A binder for this site on hydrophobin must cover exposed nonpolar side chains while also satisfying the acidic groups and backbone hydrogen-bonding partners among them. The candidate is a 71-residue minibinder that meets the target with two helices. All structures and binding effects here are computed predictions, not measurements.

Target sequence: MQVTTFAILTAALAGNALAIGDCVPGRFYCGFTFLDSQTNIARWRPILEGALDAAHPPVSHSLISDVLYICQTPTSVIVDEACPLFDNKRCQPKESTLCGGPNGVNACCAK

Starting binder: NLDREFKRFRKFYRDFTNEQFARYERIAARASSSSSSSSSSEAEEIARELEEIRQKFVEAFRLYQRIRALQ

Here is the predicted structure of the unmutated complex.
């Protein structure tokens, strides 16, 4: 009983099992990770566009997939870095060895 | 300068949270592999360790938010 309860909490805290489409507050994500299906595009594109508009300075929507966001609440993000604007980097998924993967939880900007 | 210090902090934050996730995975694997972990004191200790890791994530994120606000 108690071991089963901890296994459920473990899966939820691993991030990918919370709710498909929700993010884990404090973790970094690339835009393309949010925009991986028609359902997620409909949900997340307006949210990501709002974050790009709110950035200082604002970031072009054309970069939406290649921006590194940090999750604020399960349904909101802010821009951390527009990867292509600095050092010609690209947003790398959390599984990339460039971000310390494959067992890491955070995406990053890297070449 | 402040930009370089913030970049160093962001790298530290990512590395720190990745390390806490790895620790979390090792504890979770131990709990899942032990079919005899029905003892309430053992389960309570595992729960306490997992909660400690969760609190470290929360604290690191709050620090990130405060430093971000200085920009």
């Amino acid at each position: 009983m108690q071991v089963t309860t901890f296994a459920i909490l473990t899966a939820a805290l691993a991030g990918n099992a919370l709710a498909i489409g929700d993010c884990v507050p404090g973790r970094f994500y690339c835009g393309f990770t949010f925009l991986d299906s028609q359902t997620n595009i409909a949900r997340w594109r307006p949210i990501l566009e709002g974050a790009l508009d709110a950035a200082h300075p604002p970031v072009s929507h054309s970069l939406i997939s290649d921006v590194l966001y940090i999750c604020q609440t399960p349904t909101s993000v802010i821009v951390d870095e527009a990867c292509p604007l600095f050092d010609n980097k690209r947003c790398q998924p959390k599984e990339s060895t460039l971000c310390g993967g494959p067992n890491g939880v955070n995406a990053c900007c890297a070449k | 300068n402040l930009d370089r210090e913030f970049k160093r902090f962001r790298k530290f934050y990512r590395d720190f949270t990745n390390e806490q996730f790895a620790r979390y995975e090792r504890i979770a694997a131990r709990a899942s592999s032990s079919s005899s972990s029905s003892s309430s004191s053992e389960a309570e200790e595992i729960a306490r360790e997992l909660e400690e890791i969760r609190q470290k994530f929360v604290e690191a994120f709050r620090l990130y938010q405060r430093i971000r606000a200085l920009q």

Each variant makes swaps in the incumbent, the best binder so far.

Problem: Binder N18, in helix 1, rests against target G104 and hydrogen-bonds to the backbone of V105 and N106. What does N18S do?

Solution: Predicted binding is about the same, and the incumbent stays. Serine only grazes target V105 and N106, while binder R68 gains contact with target D80. The lost hydrogen bonds seem dispensable in this setting.

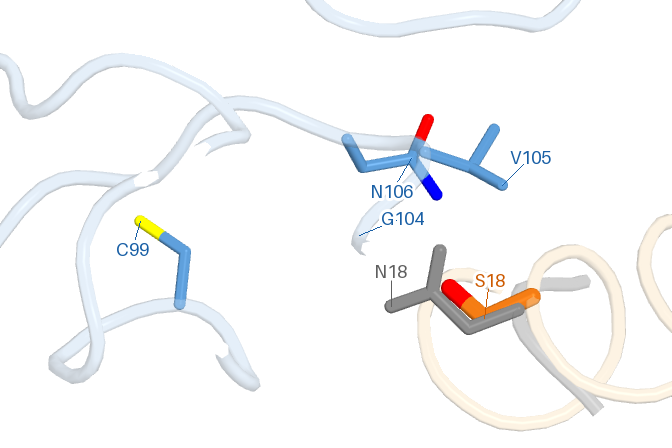
N18S near target G104, V105 and N106, with the old side chain gray, the new one orange and target residues blue. Throughout, dashed lines are the polar contacts of just the one model drawn; the description keeps to bonds found in a majority of the models.

Problem: F21 in helix 1 touches target A14 and V105. R68 in helix 2 touches target I78 and bonds to the V79 backbone. How do F21Q and R68K fare together?

Solution: The pair is predicted to stabilize the complex and is kept. Q21 hydrogen-bonds to target R27 and the L13 backbone, while K68 makes a salt bridge and backbone hydrogen bond with target D80. Either set of polar contacts could explain the gain.

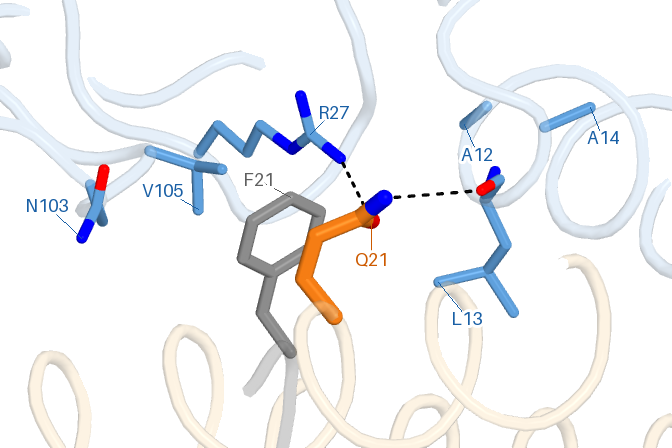
F21Q beside target L13, A14, R27 and V105.

Problem: Y24 in helix 1 lies against target L13 and A14, and F57 in helix 2 against target L9, P25 and G26. What follows from Y24F with F57W?

Solution: The variant ranks lower and is dropped. It cannot be placed reliably on the target, so contacts cannot show whether the lost hydroxyl or the larger ring is responsible.

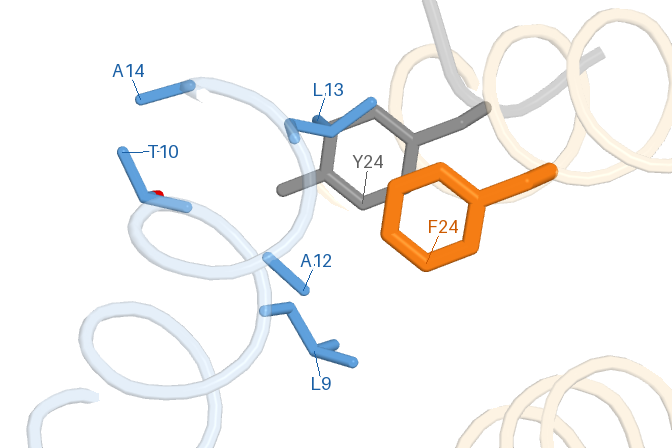
Y24F beside target L9, L13 and A14.

Problem: Q65 in helix 2 hydrogen-bonds to target Q72. What is the effect of Q65M?

Solution: Predicted affinity is higher, making this the incumbent. Methionine settles against target I70 and I78, where a flexible nonpolar chain probably fits better than an amide.

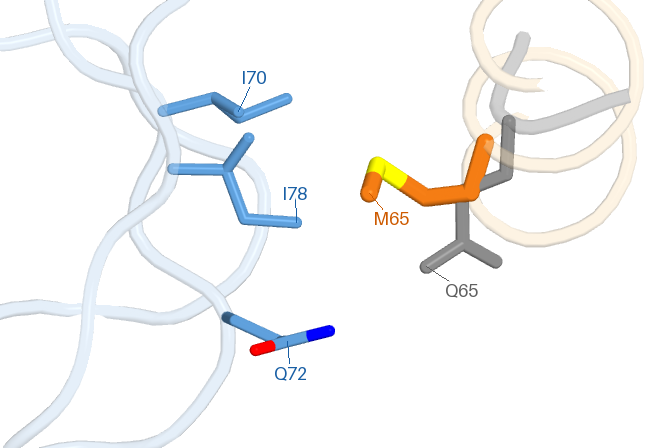
Q65M among target I70, Q72 and I78.

Problem: T17 in helix 1 hydrogen-bonds to target N106, and M65 covers target I70 and I78. How does T17A with M65F compare?

Solution: Predicted binding is weaker, so neither swap stays. A17 hardly reaches target N106, while F65 retains both isoleucine contacts and adds target Q72. The missing hydrogen bond is a plausible cause, though the rigid ring may contribute.

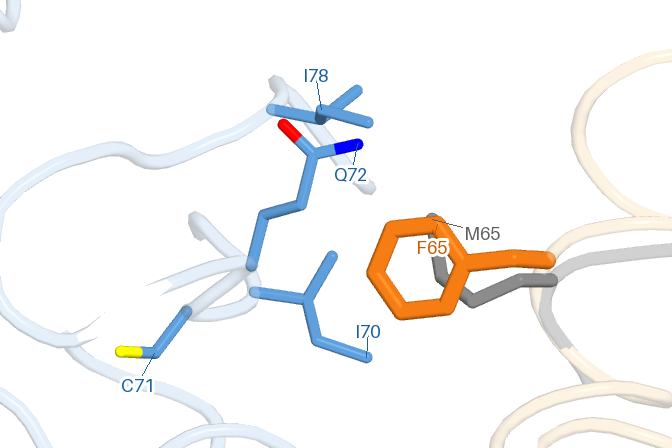
M65F among target I70, Q72 and I78.

Problem: In helix 1, R4 has no lasting target contact, while Y24 touches target L13 and A14. What happens with R4E and Y24A?

Solution: The variant ranks higher and becomes the incumbent. E4 still lacks a partner, A24 just brushes target L9, and the binder shifts. Removing the ring may allow better seating, but the charge reversal could also matter.

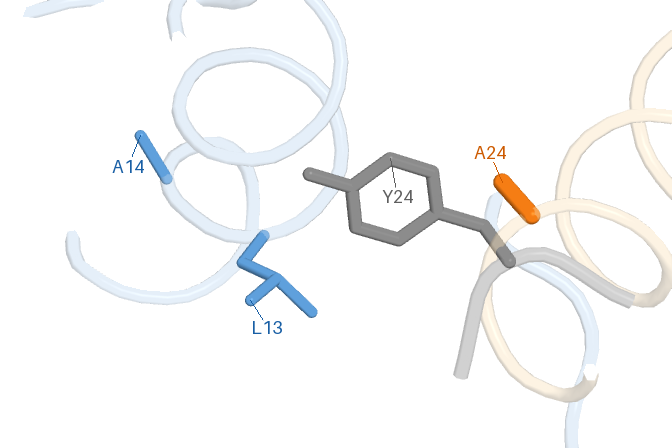
Y24A beside target L13 and A14.

Problem: Binder K68 touches target I78, bonds to the V79 and D80 backbone, and forms a salt bridge with D80. What does K68D do?

Solution: It is predicted to destabilize the complex greatly and is discarded. Aspartate keeps only the target I78 contact, and the binder moves. Repulsion from target D80 is the likely reason, even though binder R14 picks up a salt bridge there.

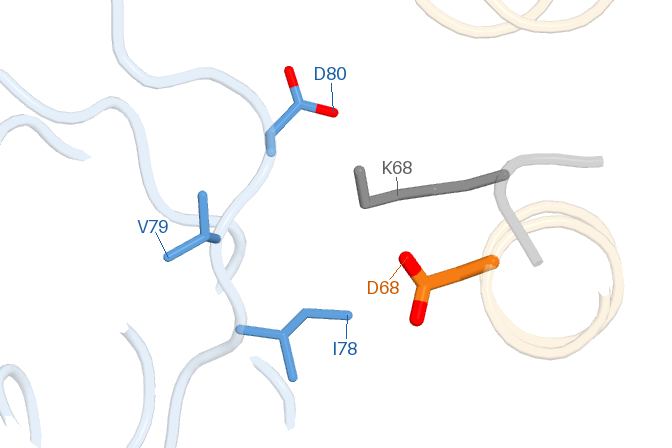
K68D facing target I78, V79 and D80.

Problem: Binder N18 hydrogen-bonds to target V105 and N106, and binder Q21 to target R27. How do N18M and Q21K fare?

Solution: Predicted affinity is far lower, and the incumbent stands. Both new side chains touch target V105 without those hydrogen bonds, and the binder shifts. Since N18S is tolerated in the starting design, methionine's bulk or lysine's charge near target R27 may matter more than losing asparagine.

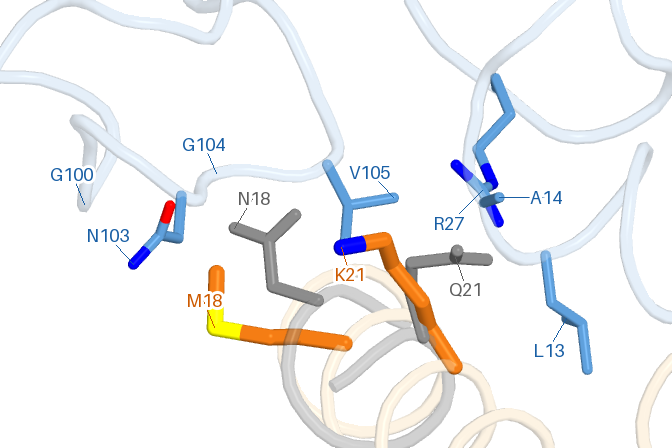
Q21K and N18M near target R27, G104 and V105.

Problem: Binder M65 spans target I70 and I78. What comes of M65L?

Solution: The ranking is essentially unchanged, so M65 remains. Leucine only skims target I78. The binder shifts, its K68 losing the salt bridge to target D80 as its R10 gains packing there. These contacts do not clearly explain the tie.

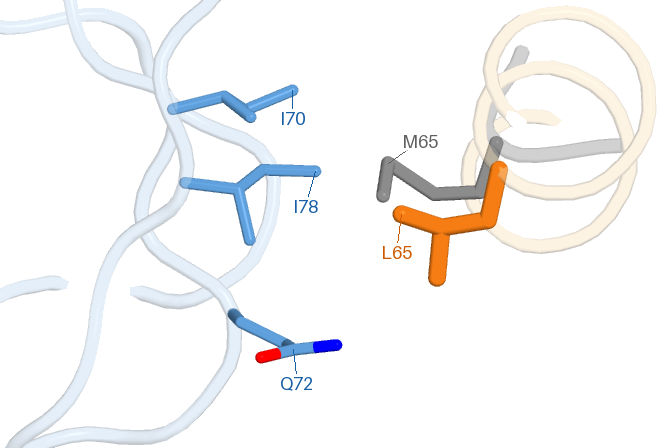
M65L beside target I70, Q72 and I78.

Problem: Y13 in helix 1 leans on target F28 and hydrogen-bonds to the G26 backbone. What does Y13R do?

Solution: It is predicted to weaken binding sharply and is rejected. No dependable bound arrangement emerges. Arginine probably cannot reproduce tyrosine's combination of an aromatic face and a precisely placed hydroxyl.

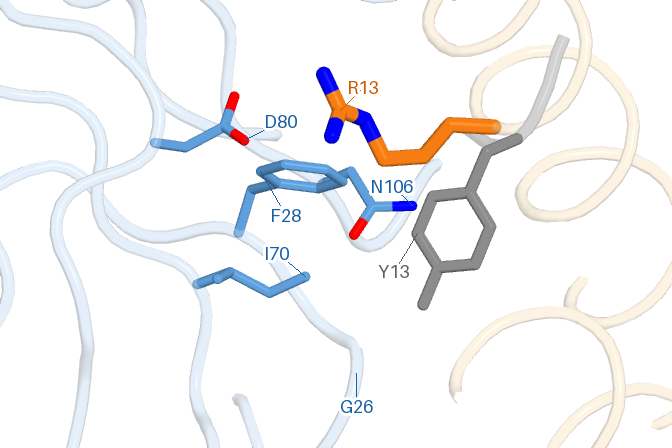
Y13R overlaid on the incumbent's pose, near target G26 and F28.

Problem: In helix 1, K7 grazes target D87, while R14 touches target N106 and C108 and bonds through its own backbone to N106. How does K7H with R14W rank?

Solution: It ranks far lower, and neither swap is kept. H7 has no persistent partner, and W14 contacts target F28, N106 and C108 without the hydrogen bond. Losing that bond or the positive charges may outweigh the added packing.

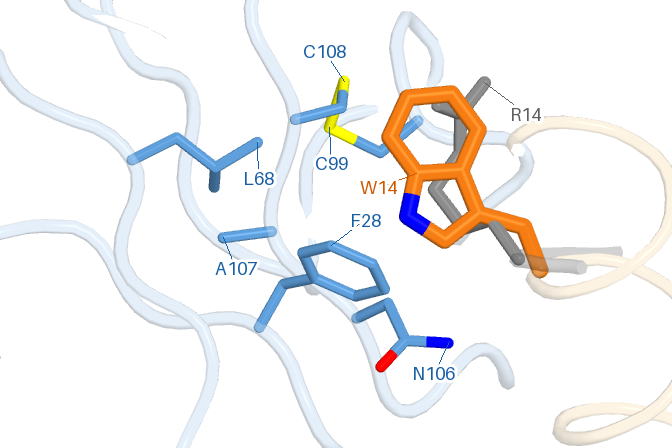
R14W beside target F28, N106 and C108.

Problem: Binder K68 engages target I78, V79 and D80. What is the effect of K68R?

Solution: Predicted affinity is about level, and lysine stays. Arginine preserves the salt bridge to target D80 and the V79 backbone bond, suggesting that either cation serves. This hints that F21Q drives the earlier paired gain, although the background now differs.

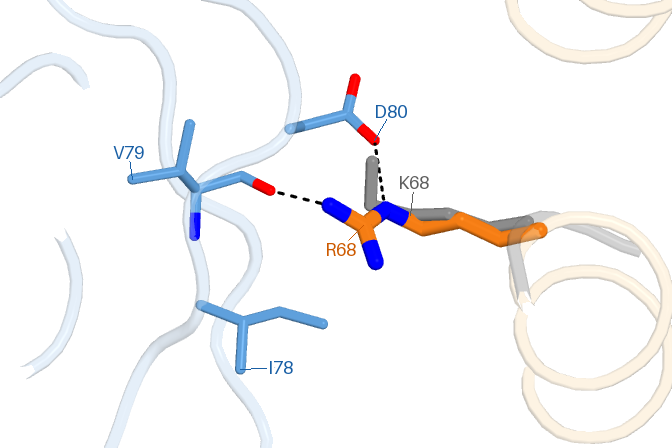
K68R facing target I78, V79 and D80.

Problem: F61 in helix 2 covers target P25, G26 and I70, while K68 pairs with target D80. What follows from F61M with K68Y?

Solution: Predicted binding is much weaker, so the incumbent holds. The variant has no trustworthy placement. Losing the ring at 61, the charge at 68, or both could be responsible.

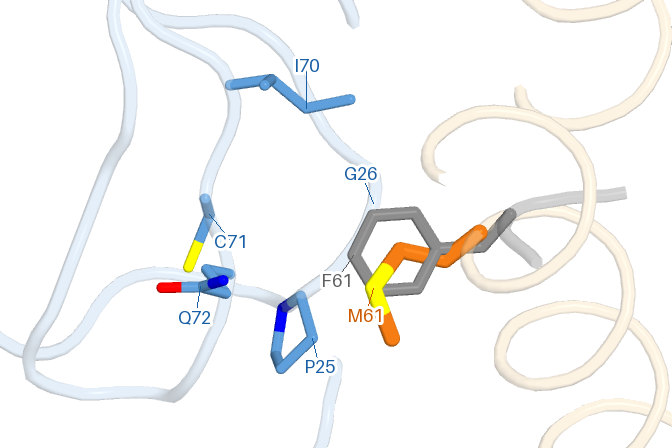
F61M beside target P25, G26 and I70.

Problem: R10 in helix 1 forms salt bridges with target D80 and E81. Y64 in helix 2 touches target F28 and I70 and hydrogen-bonds to D80. What do R10E and Y64F do?

Solution: They are predicted to destabilize the complex severely and are dropped. The bound geometry is uncertain. Both swaps remove partners of target D80, and glutamate probably adds repulsion, but their effects cannot be separated.

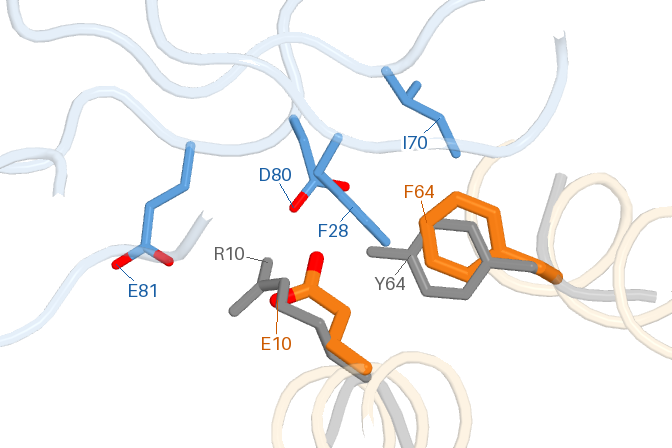
Y64F and R10E overlaid on the incumbent's pose, near target F28, I70, D80 and E81.

Problem: In the incumbent, neither R23 in helix 1 nor F57 in helix 2 contacts the target consistently. How do R23Q and F57Y fare?

Solution: Predicted binding is stronger, and both carry forward. Y57 lies against target L9, P25 and G26 and hydrogen-bonds to the P25 backbone, while Q23 stays unengaged. The hydroxyl plausibly anchors the ring, though R23Q may contribute.

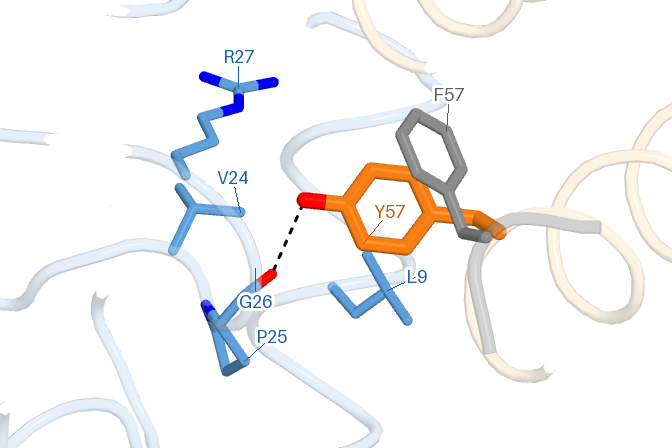
F57Y beside target L9, P25 and G26.

Problem: E59 in helix 2 has no regular target partner. What does E59A do?

Solution: It is predicted to strengthen binding and joins the incumbent. Alanine has no partner either, and binder R14 loses contact with target F28, so contacts do not explain the gain. Greater helix propensity or reduced negative charge might.

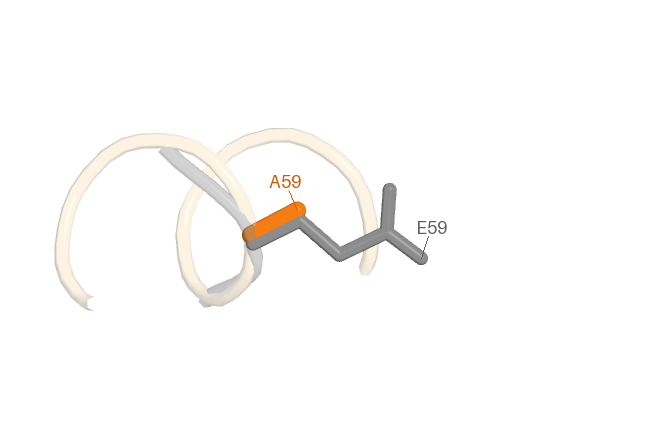
E59A, with no target residue close enough to draw.

Problem: A28 in helix 1 lightly touches target A14, and S40 in helix 2 makes no sustained contact. What happens with A28L and S40E?

Solution: The variant ranks about the same and is not adopted. L28 rests against target A14 and E40 finds no partner, so the added packing brings no evident net benefit.

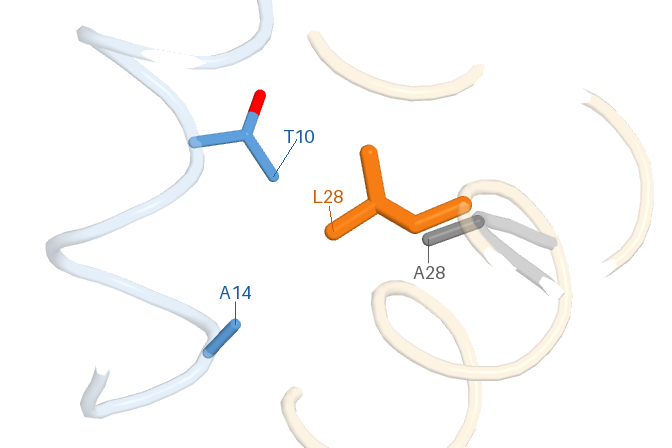
A28L near target T10 and A14.

The best design carries R4E, F21Q, R23Q, Y24A, F57Y, E59A, Q65M and R68K. It ranks far higher than the start, and its interface is predicted with confidence.

Final binder: NLDEEFKRFRKFYRDFTNEQQAQAERIAARASSSSSSSSSSEAEEIARELEEIRQKYVAAFRLYMRIKALQ

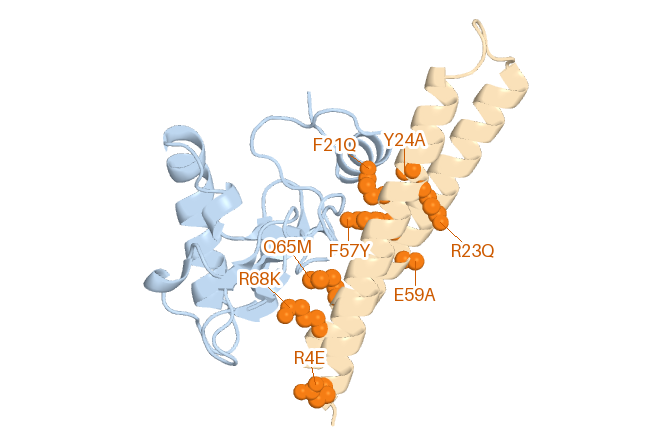
The whole final complex, with the target pale blue, the binder pale orange and side chains that differ from the start as orange spheres.

The predictions favor positive side chains at binder positions 10 and 68 facing target D80, with Y64 adding a hydrogen bond. They favor tyrosines at 13 and 57, which combine packing with bonds to the target backbone, and nonpolar F61 and M65 over target P25, I70 and I78. Along helix 1, they favor R14, T17 and N18 around target N106, neutral polar Q21 beside target R27, and a small residue at 24. Several of these preferences rest on paired swaps and remain tentative.

For predicted affinity, the clearest things to avoid are an acid at binder position 68 and arginine in place of Y13. Paired swaps also caution against an acid at 10, tryptophan at 14 or 57, lysine at 21 and loss of the ring at 61.